The target is a protein annotated as containing an RNA polymerase sigma factor 70 region 4 type 2 domain. The site considered here combines a helix near its N-terminus with a later group of helices and a short loop, and it carries both acidic and basic side chains.

Target sequence: MDAREYLDTVRAAQRGIDRRLAVIESMQAREQVRAQRYDAVGKGAHGTDFMRSTDDRIDYERRSGAELSELRHEVERGRELCAGVRSANPGKRWGDVLELRYCEDRTLQEIAGTLGVSVRSIQADLSAALDWVNLTGLARARQGRGAAEI

The binder is a nanobody, starting from this sequence: QVQLQESGGGLVQPGGSLRLSCAASGFTFRDYAMSWVRQAPGEGREWVSDIRAPGSYTFYADSVKGRFTIARDNVKNTLYLLMDSLKSDDTAVYYCARPEETSDDGDIDDYHWGQGTQVTVSS

Co-folded model of the target and the binder:
Amino acid sequence: MDAREYLDTVRAAQRGIDRRLAVIESMQAREQVRAQRYDAVGKGAHGTDFMRSTDDRIDYERRSGAELSELRHEVERGRELCAGVRSANPGKRWGDVLELRYCEDRTLQEIAGTLGVSVRSIQADLSAALDWVNLTGLARARQGRGAAEI
Amino acid sequence: QVQLQESGGGLVQPGGSLRLSCAASGFTFRDYAMSWVRQAPGEGREWVSDIRAPGSYTFYADSVKGRFTIARDNVKNTLYLLMDSLKSDDTAVYYCARPEETSDDGDIDDYHWGQGTQVTVSS
């Protein structure tokens, strides 16, 4: 599997995490509004709606728990690669750009805006970084080559 | 079908403020990142700002950092751009856009676009 193919799987995993967390956050917001309406009185006729929303969120969190754990592990492995690239190439933006692009799912415009450089510069960094990882190999790149430099 | 409708553009003096709105429909708004993009006369499209779902992260082009604020209301399905300290350089048509979920390069030509709203900053 080449570097781009691998790192695309990392980005997909991060997207999966973000989507699941967004659903949970939305459910929590609805619970908080409903809880505020019943706080002074306790349970009434509307208490079943609040408990149903809490049960729905707990059910979703349970269904998603193993998936989130697996997705987080996949992203963590990708961050290890980016750390290795950074260690082996400390004078380059390559580790930072790979991590922002693939582990944090940033667009090229977002990366360029964050780093204060052009999108073309980010594209060049990505191309060079991916070429370096392909020539080095994923396992060796994760180790940072710098650890084996001497 | 994705529909995006911008409003709130107009004529303002340099140093003035303006708030743009974008009403979204045809998709689950709170699940998607949203963008503002602008196009000045005779220029290409320039990315301005992104906001992630559900709204925790925001990003800005260097040209607008510290002056513009992107925000979203996931209950009303509305995206906002709060524009302060406006300059003549900010004169453009401003578009609300939804990034395509599968866009690999962040190519803004692949986004779903609104019709745009004109902002004019007169000297």
């Amino acid at each position: 599997m080449d570097a781009r193919e691998y790192l695309d799987t990392v980005r997909a995993a991060q997207r999966g995490i973000d989507r699941r967390l967004a659903v949970i956050e939305s459910m929590q917001a609805r619970e908080q509004v409903r809880a505020q309406r019943y706080d002074a009185v306790g349970k009434g006729a509307h208490g079943t709606d609040f408990m149903r929303s809490t049960d729905d969120r707990i059910d979703y969190e349970r269904r998603s728990g193993a998936e989130l754990s697996e997705l987080r592990h996949e992203v963590e492995r990708g961050r290890e690669l980016c750390a290795g690239v950074r260690s082996a190439n400390p004078g380059k933006r390559w580790g930072d750009v790979l991590e922002l692009r693939y582990c944090e799912d940033r667009t090229l415009q977002e990366i360029a805006g964050t780093l204060g450089v052009s999108v073309r510069s980010i594209q060049a960094d990505l191309s060079a970084a991916l070429d370096w990882v392909n020539l080095t190999g994923l396992a060796r790149a994760r180790q940072g080559r710098g650890a084996a430099e001497i | 079908q994705v529909q995006l409708q911008e409003s709130g553009g107009g004529l303002v003096q340099p140093g003035g403020s303006l708030r743009l709105s974008c009403a979204a429909s045809g998709f689950t708004f709170r699940d998607y990142a949203m963008s503002w993009v602008r196009q000045a006369p005779g220029e290409g499209r320039e990315w301005v700002s992104d906001i992630r779902a559900p709204g925790s992260y925001t990003f800005y082009a260097d040209s607008v950092k510290g002056r513009f604020t992107i925000a979203r209301d996931n209950v009303k399905n509305t995206l906002y751009l709060l524009m302060d300290s406006l300059k003549s350089d900010d004169t453009a048509v401003y578009y609300c856009a939804r990034p395509e979920e599968t866009s690999d390069d962040g190519d803004i030509d692949d986004y779903h676009w609104g019709q745009g709203t004109q902002v004019t900053v007169s000297s």

Residues are numbered sequentially along each chain, without an antibody numbering scheme. All structures and binding outcomes here are computed, and none has been checked by experiment. Each trial is compared with the reference, meaning the best design so far.

## Trial 1: Position 108

What does I108L, a swap between isomers in CDR3, do?

Prediction: It is expected to stabilize the complex, and the variant becomes the reference. Both side chains rest against target Q109, but nearby binder D105 gains a salt bridge to target R101. Leucine's different branching may help the loop settle where those charges can pair.

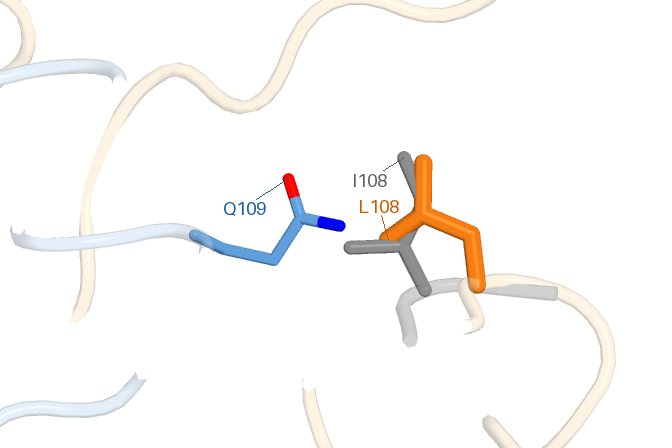
I108L beside target Q109 (blue), with the old side chain (gray) overlaid on the pose of the new one (orange). In every panel, a dashed line is a polar contact in that particular model; the text follows the consensus of the predictions, so the two can differ.

## Trial 2: Positions 55 and 57

How does CDR2 respond to G55S/Y57R?

Prediction: Modelled binding improves, and both mutations are carried forward. Binder Y57 only grazes target D18, whereas arginine forms a salt bridge with it and hydrogen-bonds to the backbone of target E104, despite the positive target R106 nearby. Binder S55 adds a hydrogen bond to target E25 where glycine has no lasting contact. Either mutation could supply the gain.

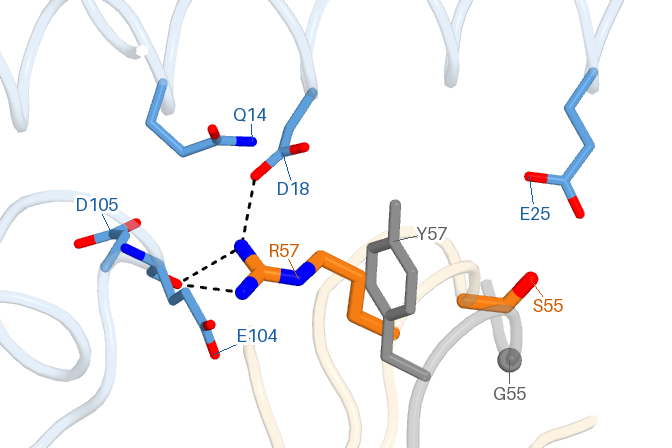
G55S/Y57R with target Q14, D18, E25, E104 and D105.

## Trial 3: Position 105

What happens when D105W puts a large aromatic ring in CDR3?

Prediction: Computed binding is greatly reduced. The binder's aspartate forms salt bridges with target R11 and R101, while tryptophan merely brushes target T107, L108 and Q109. The added bulk apparently cannot replace those charge pairs.

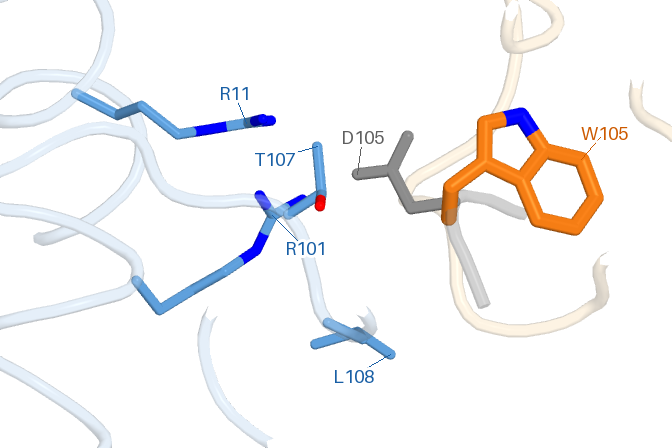
D105W with target R11, R101, T107 and L108.

## Trial 4: Positions 50, 52 and 54

Where does D50S/R52K/P54T, all in CDR2, leave the design?

Prediction: The trio is predicted to stabilize the complex substantially and joins the reference. Binder D50 sits against the similarly negative target E110, and serine replaces that likely repulsion with a hydrogen bond. Binder K52 keeps arginine's salt bridge to E110 and its hydrogen bond to the backbone of target D105. At position 54, proline's contact with target A22 gives way to threonine lying against target D18 and hydrogen-bonding to E25.

CDR1 also engages, with R30 meeting target A22 and V23, and D31 making a backbone hydrogen bond to target R19. No single mutation can be given the credit.

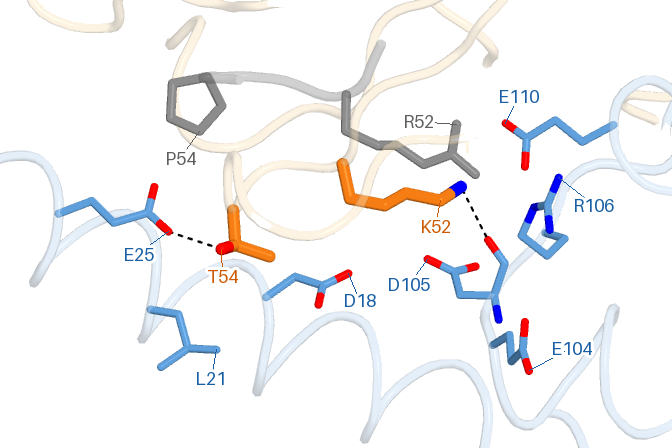
R52K/P54T with target residues including D18, E25, D105 and E110.

## Trial 5: Positions 57, 105 and 106

What follows from R57K/D105R/G106I, spanning CDR2 and CDR3?

Prediction: Binding is reduced in the model. Binder K57 keeps the salt bridge to target D18 but loses arginine's other contacts. Reversing the charge at binder 105 removes its bridges to target R11 and R101. Binder I106 touches target R4 and L130, giving up glycine's backbone hydrogen bond to target Q109. The polar losses probably outweigh the new packing.

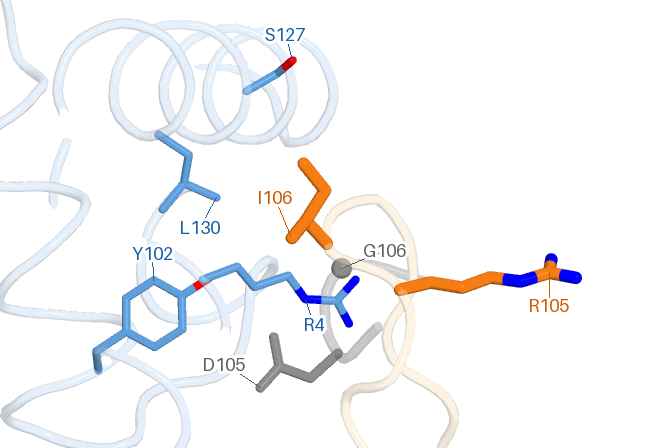
D105R/G106I with target R4, Y102, S127 and L130, the old binder overlaid on the new pose.

## Trial 6: Positions 52 and 54

How does the CDR2 pair K52R/T54V fare?

Prediction: It is expected to destabilize the complex sharply. Arginine makes the same contacts as lysine, which points suspicion at valine. Although shaped like threonine, it has no hydroxyl to bond with target E25. CDR1 also loses contacts with target R19, A22 and V23.

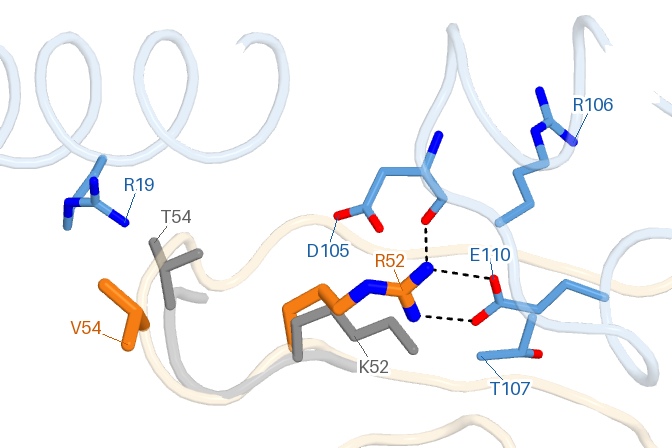
K52R/T54V with target R19, D105, R106, T107 and E110, the old binder overlaid on the new pose.

## Trial 7: Positions 35, 50 and 56

What is the effect of S35N/S50K/S56V in CDR1 and CDR2?

Prediction: Modelled binding falls steeply. Binder positions 35 and 56 stay at the fringe of the interface, and K50 gains a salt bridge to target E110. However, the nanobody shifts, and its R30 and D31 lose contacts. Lysine may be too long for this spot despite its complementary charge.

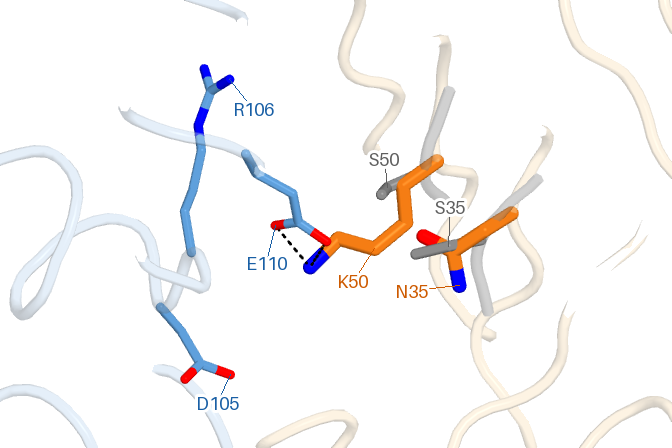
S35N/S50K with target D105, R106 and E110.

## Trial 8: Positions 57, 59 and 111

What comes of rearranging the aromatics of CDR2 and CDR3 with R57Y/F59W/Y111S?

Prediction: Strong destabilization of the complex is expected. Tyrosine keeps none of binder R57's contacts with target Q14, D18 and E104, and binder K52 switches from target E110 to D18. Binder W59 leans on target R106 as phenylalanine does, while Y111S loses only glancing contacts. Removing the arginine is plausibly the main cost.

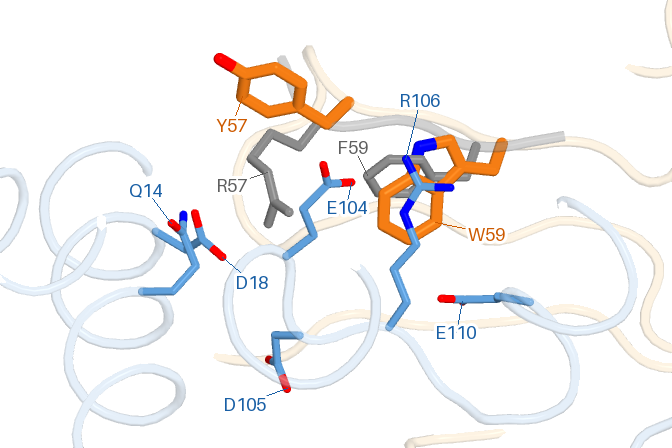
R57Y/F59W with target residues including Q14, D18, E104 and R106.

## Trial 9: Positions 55, 105 and 108

How does S55R/D105I/L108Y, in CDR2 and CDR3, compare?

Prediction: Computed binding is about unchanged, so the reference stays. Binder R55 retains a backbone hydrogen bond to target E25, and binder Y108 adds a hydrogen bond to target Q109. Isoleucine gives up the salt bridges to target R11 and R101, but neighbouring binder D104 takes over both and adds one to target R4. One acid may be standing in for another.

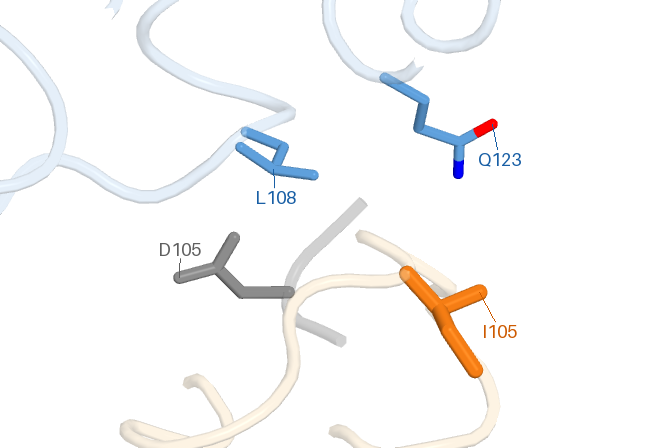
D105I with target L108 and Q123, the old binder overlaid on the new pose.

## Trial 10: Position 101

What does E101T do in CDR3?

Prediction: This single mutation greatly reduces predicted binding. The binder's glutamate pairs with target R15 and R19, while the shorter, neutral threonine finds no steady partner. CDR1 contacts disappear too, suggesting that glutamate helps seat the nanobody against this helix.

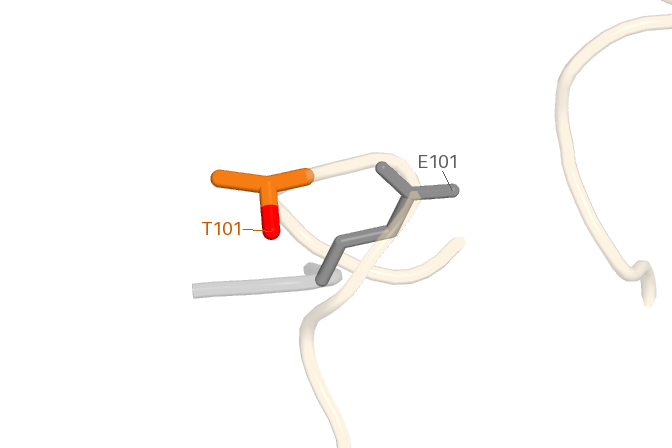
E101T, the old binder overlaid on the new pose, with no target residue near enough to draw.

## Trial 11: Positions 50 and 54

What if CDR2 carries S50D/T54V?

Prediction: The complex is predicted to be much less stable. Both mutations remove a hydroxyl, and the hydrogen bonds to target E110 and E25 go with them. Aspartate again places a negative charge beside E110, and CDR1 loses contacts. Both changes could contribute.

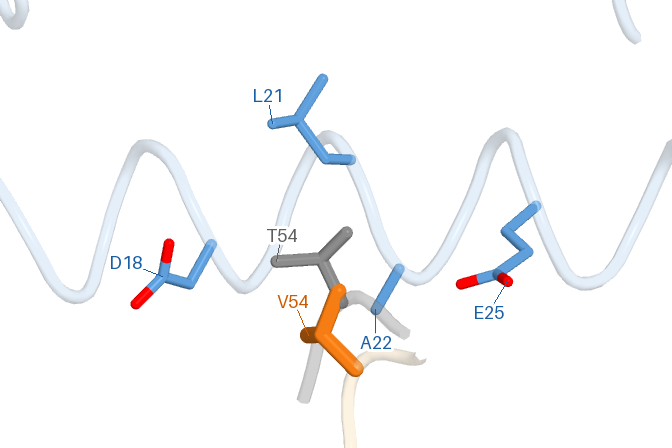
T54V with target D18, L21, A22 and E25.

## Trial 12: Position 55

How does the design respond to S55A in CDR2?

Prediction: Modelled binding holds roughly level, and the reference is kept. In the reference, binder S55 bonds to target E25 through its backbone, which alanine can do as well. The hydroxyl appears dispensable in this setting.

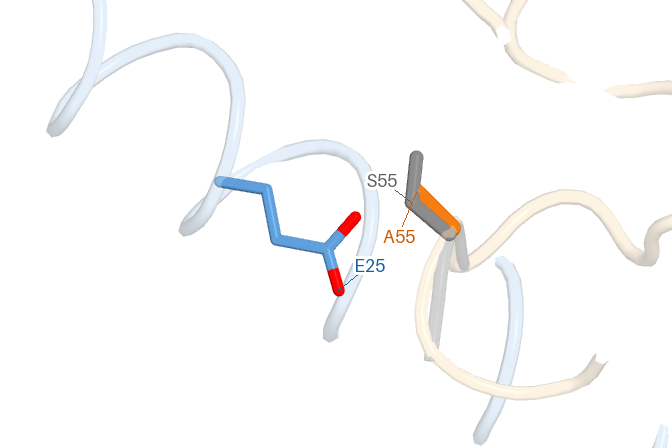
S55A beside target E25.

## Trial 13: Positions 53, 54 and 101

What results from A53M/T54D/E101V across CDR2 and CDR3?

Prediction: Computed binding is far weaker. The variant cannot be placed reliably, so its contacts offer no explanation. On chemical grounds, methionine may crowd target D18 and R19, aspartate may repel target D18 and E25, and valine cannot form salt bridges with target R15 and R19.

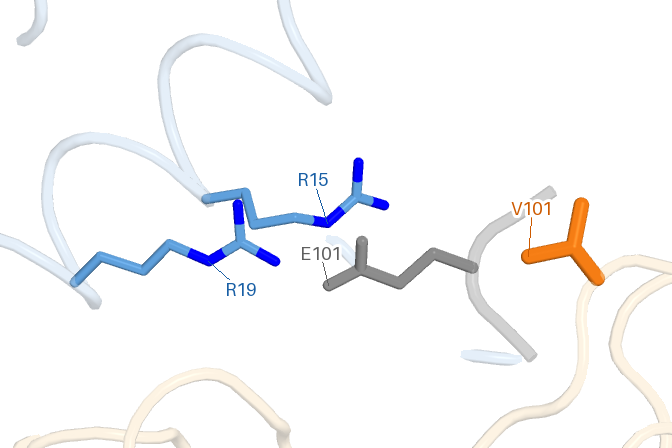
E101V with target R15 and R19, the variant overlaid on the reference pose.

## Trial 14: Serines and an aspartate

What about the chemically conservative A53S/T54S/E101D at those positions?

Prediction: These mutations are expected to destabilize the complex considerably. Binder S54 preserves threonine's contacts, but S53 only skims target D18 and R19, where alanine fits closely. Binder D101 keeps its charge yet loses both salt bridges. Aspartate is one carbon shorter than glutamate, so reach probably matters here.

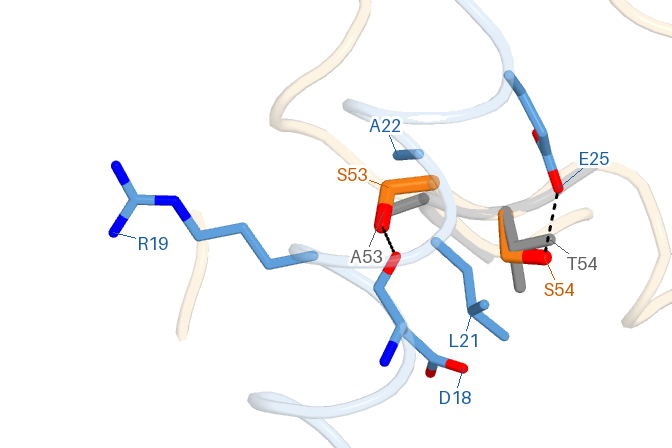
A53S/T54S with target D18, R19, L21, A22 and E25.

## Trial 15: Positions 52, 101 and 106

How does K52R/E101T/G106T, in CDR2 and CDR3, perform?

Prediction: There is a large drop in modelled binding. Binder R52 and T106 retain the existing bonds, though the arginine lies near the positive target R106. Binder T101 again lacks a partner, the nanobody moves, and CDR1 contacts are lost. E101T is costly on its own and could account for much of this.

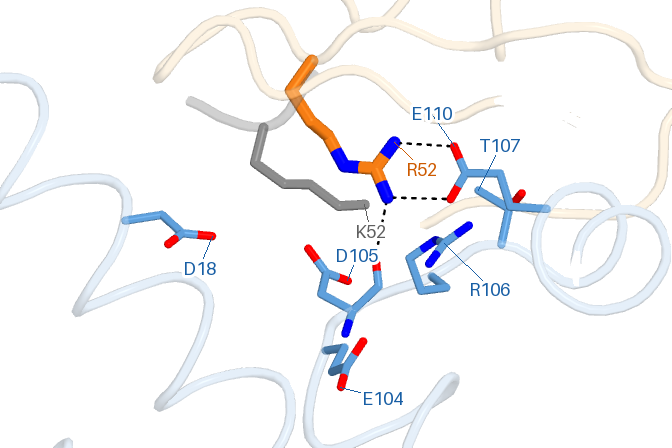
K52R with target residues including D105, R106 and E110.

## Trial 16: Positions 57, 59 and 104

What happens when R57F/F59R/D104S exchanges two CDR2 residues and alters CDR3?

Prediction: Binding is expected to be much reduced. Binder F57 holds none of arginine's contacts. Binder R59 reaches target E104 but sits beside the like-charged target R106, while binder S104 gains a backbone hydrogen bond to target R101. The pose changes, and binder K52 leaves target E110. An arginine at 59 seems a poor substitute for one at 57.

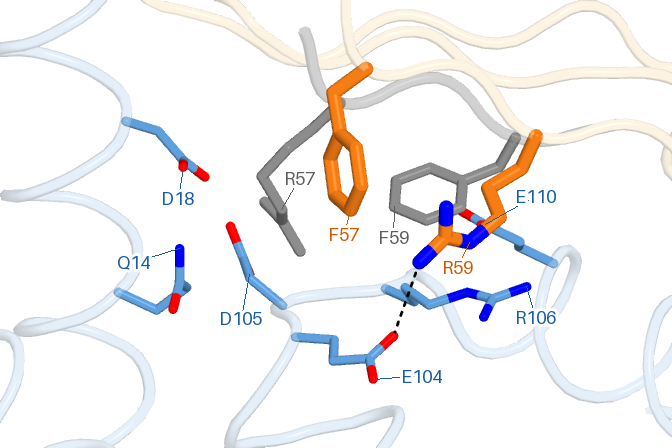
R57F/F59R with target residues including D18, E104, R106 and E110.

## Trial 17: Positions 57 and 105

What does R57K/D105R do with binder G106 left in place?

Prediction: The pair destabilizes the modelled complex. Binder K57 again keeps only the bridge to target D18, and binder R105 loses the pairing with target R11 and R101. The reduction in trial 5 therefore does not require G106I, although these two mutations remain unseparated.

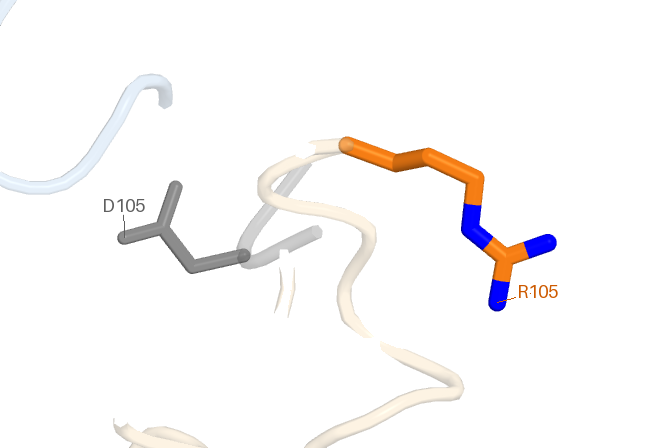
D105R, the old binder overlaid on the new pose, with no target residue within drawing range.

## What the predictions favor

The best design is the one from trial 4, carrying D50S/R52K/P54T/G55S/Y57R/I108L. Its predicted binding is far better than that of the starting nanobody, and its interface is modelled with confidence.

Final sequence: QVQLQESGGGLVQPGGSLRLSCAASGFTFRDYAMSWVRQAPGEGREWVSSIKATSSRTFYADSVKGRFTIARDNVKNTLYLLMDSLKSDDTAVYYCARPEETSDDGDLDDYHWGQGTQVTVSS

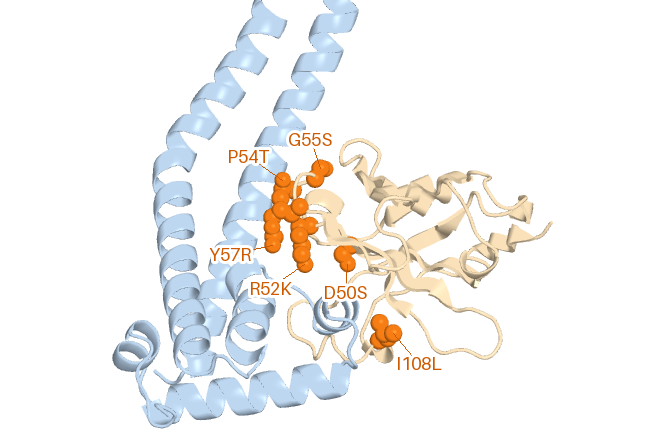
The final complex, with the target pale blue, the binder pale orange and side chains that differ from the start as orange spheres.

In CDR3, the predictions favor acids facing the target's arginines. Binder E101 has the charge and length to reach target R15 and R19, and binder D105 pairs with target R11 and R101, a job that binder D104 may sometimes take over. At binder 108, leucine is preferred to isoleucine against target Q109.

In CDR2, they favor positive charges and small hydroxyl side chains facing the target's acids: binder R57 at target D18, binder S50 and K52 at target E110, and binder T54 at target E25, with a compact A53 alongside. These preferences come from combined mutations and are less certain individually. Binder 55 accepts serine or alanine.

The changes to avoid are shortening or neutralizing binder E101, removing the acid at 105 with nothing to replace it, and putting an aromatic at 57, a charge at 50 or valine at 54. Many of the weakest predicted binders also lose contacts made by R30 and D31, so the favored side chains are those that meet their own partners while leaving CDR1 seated against target R19, A22 and V23.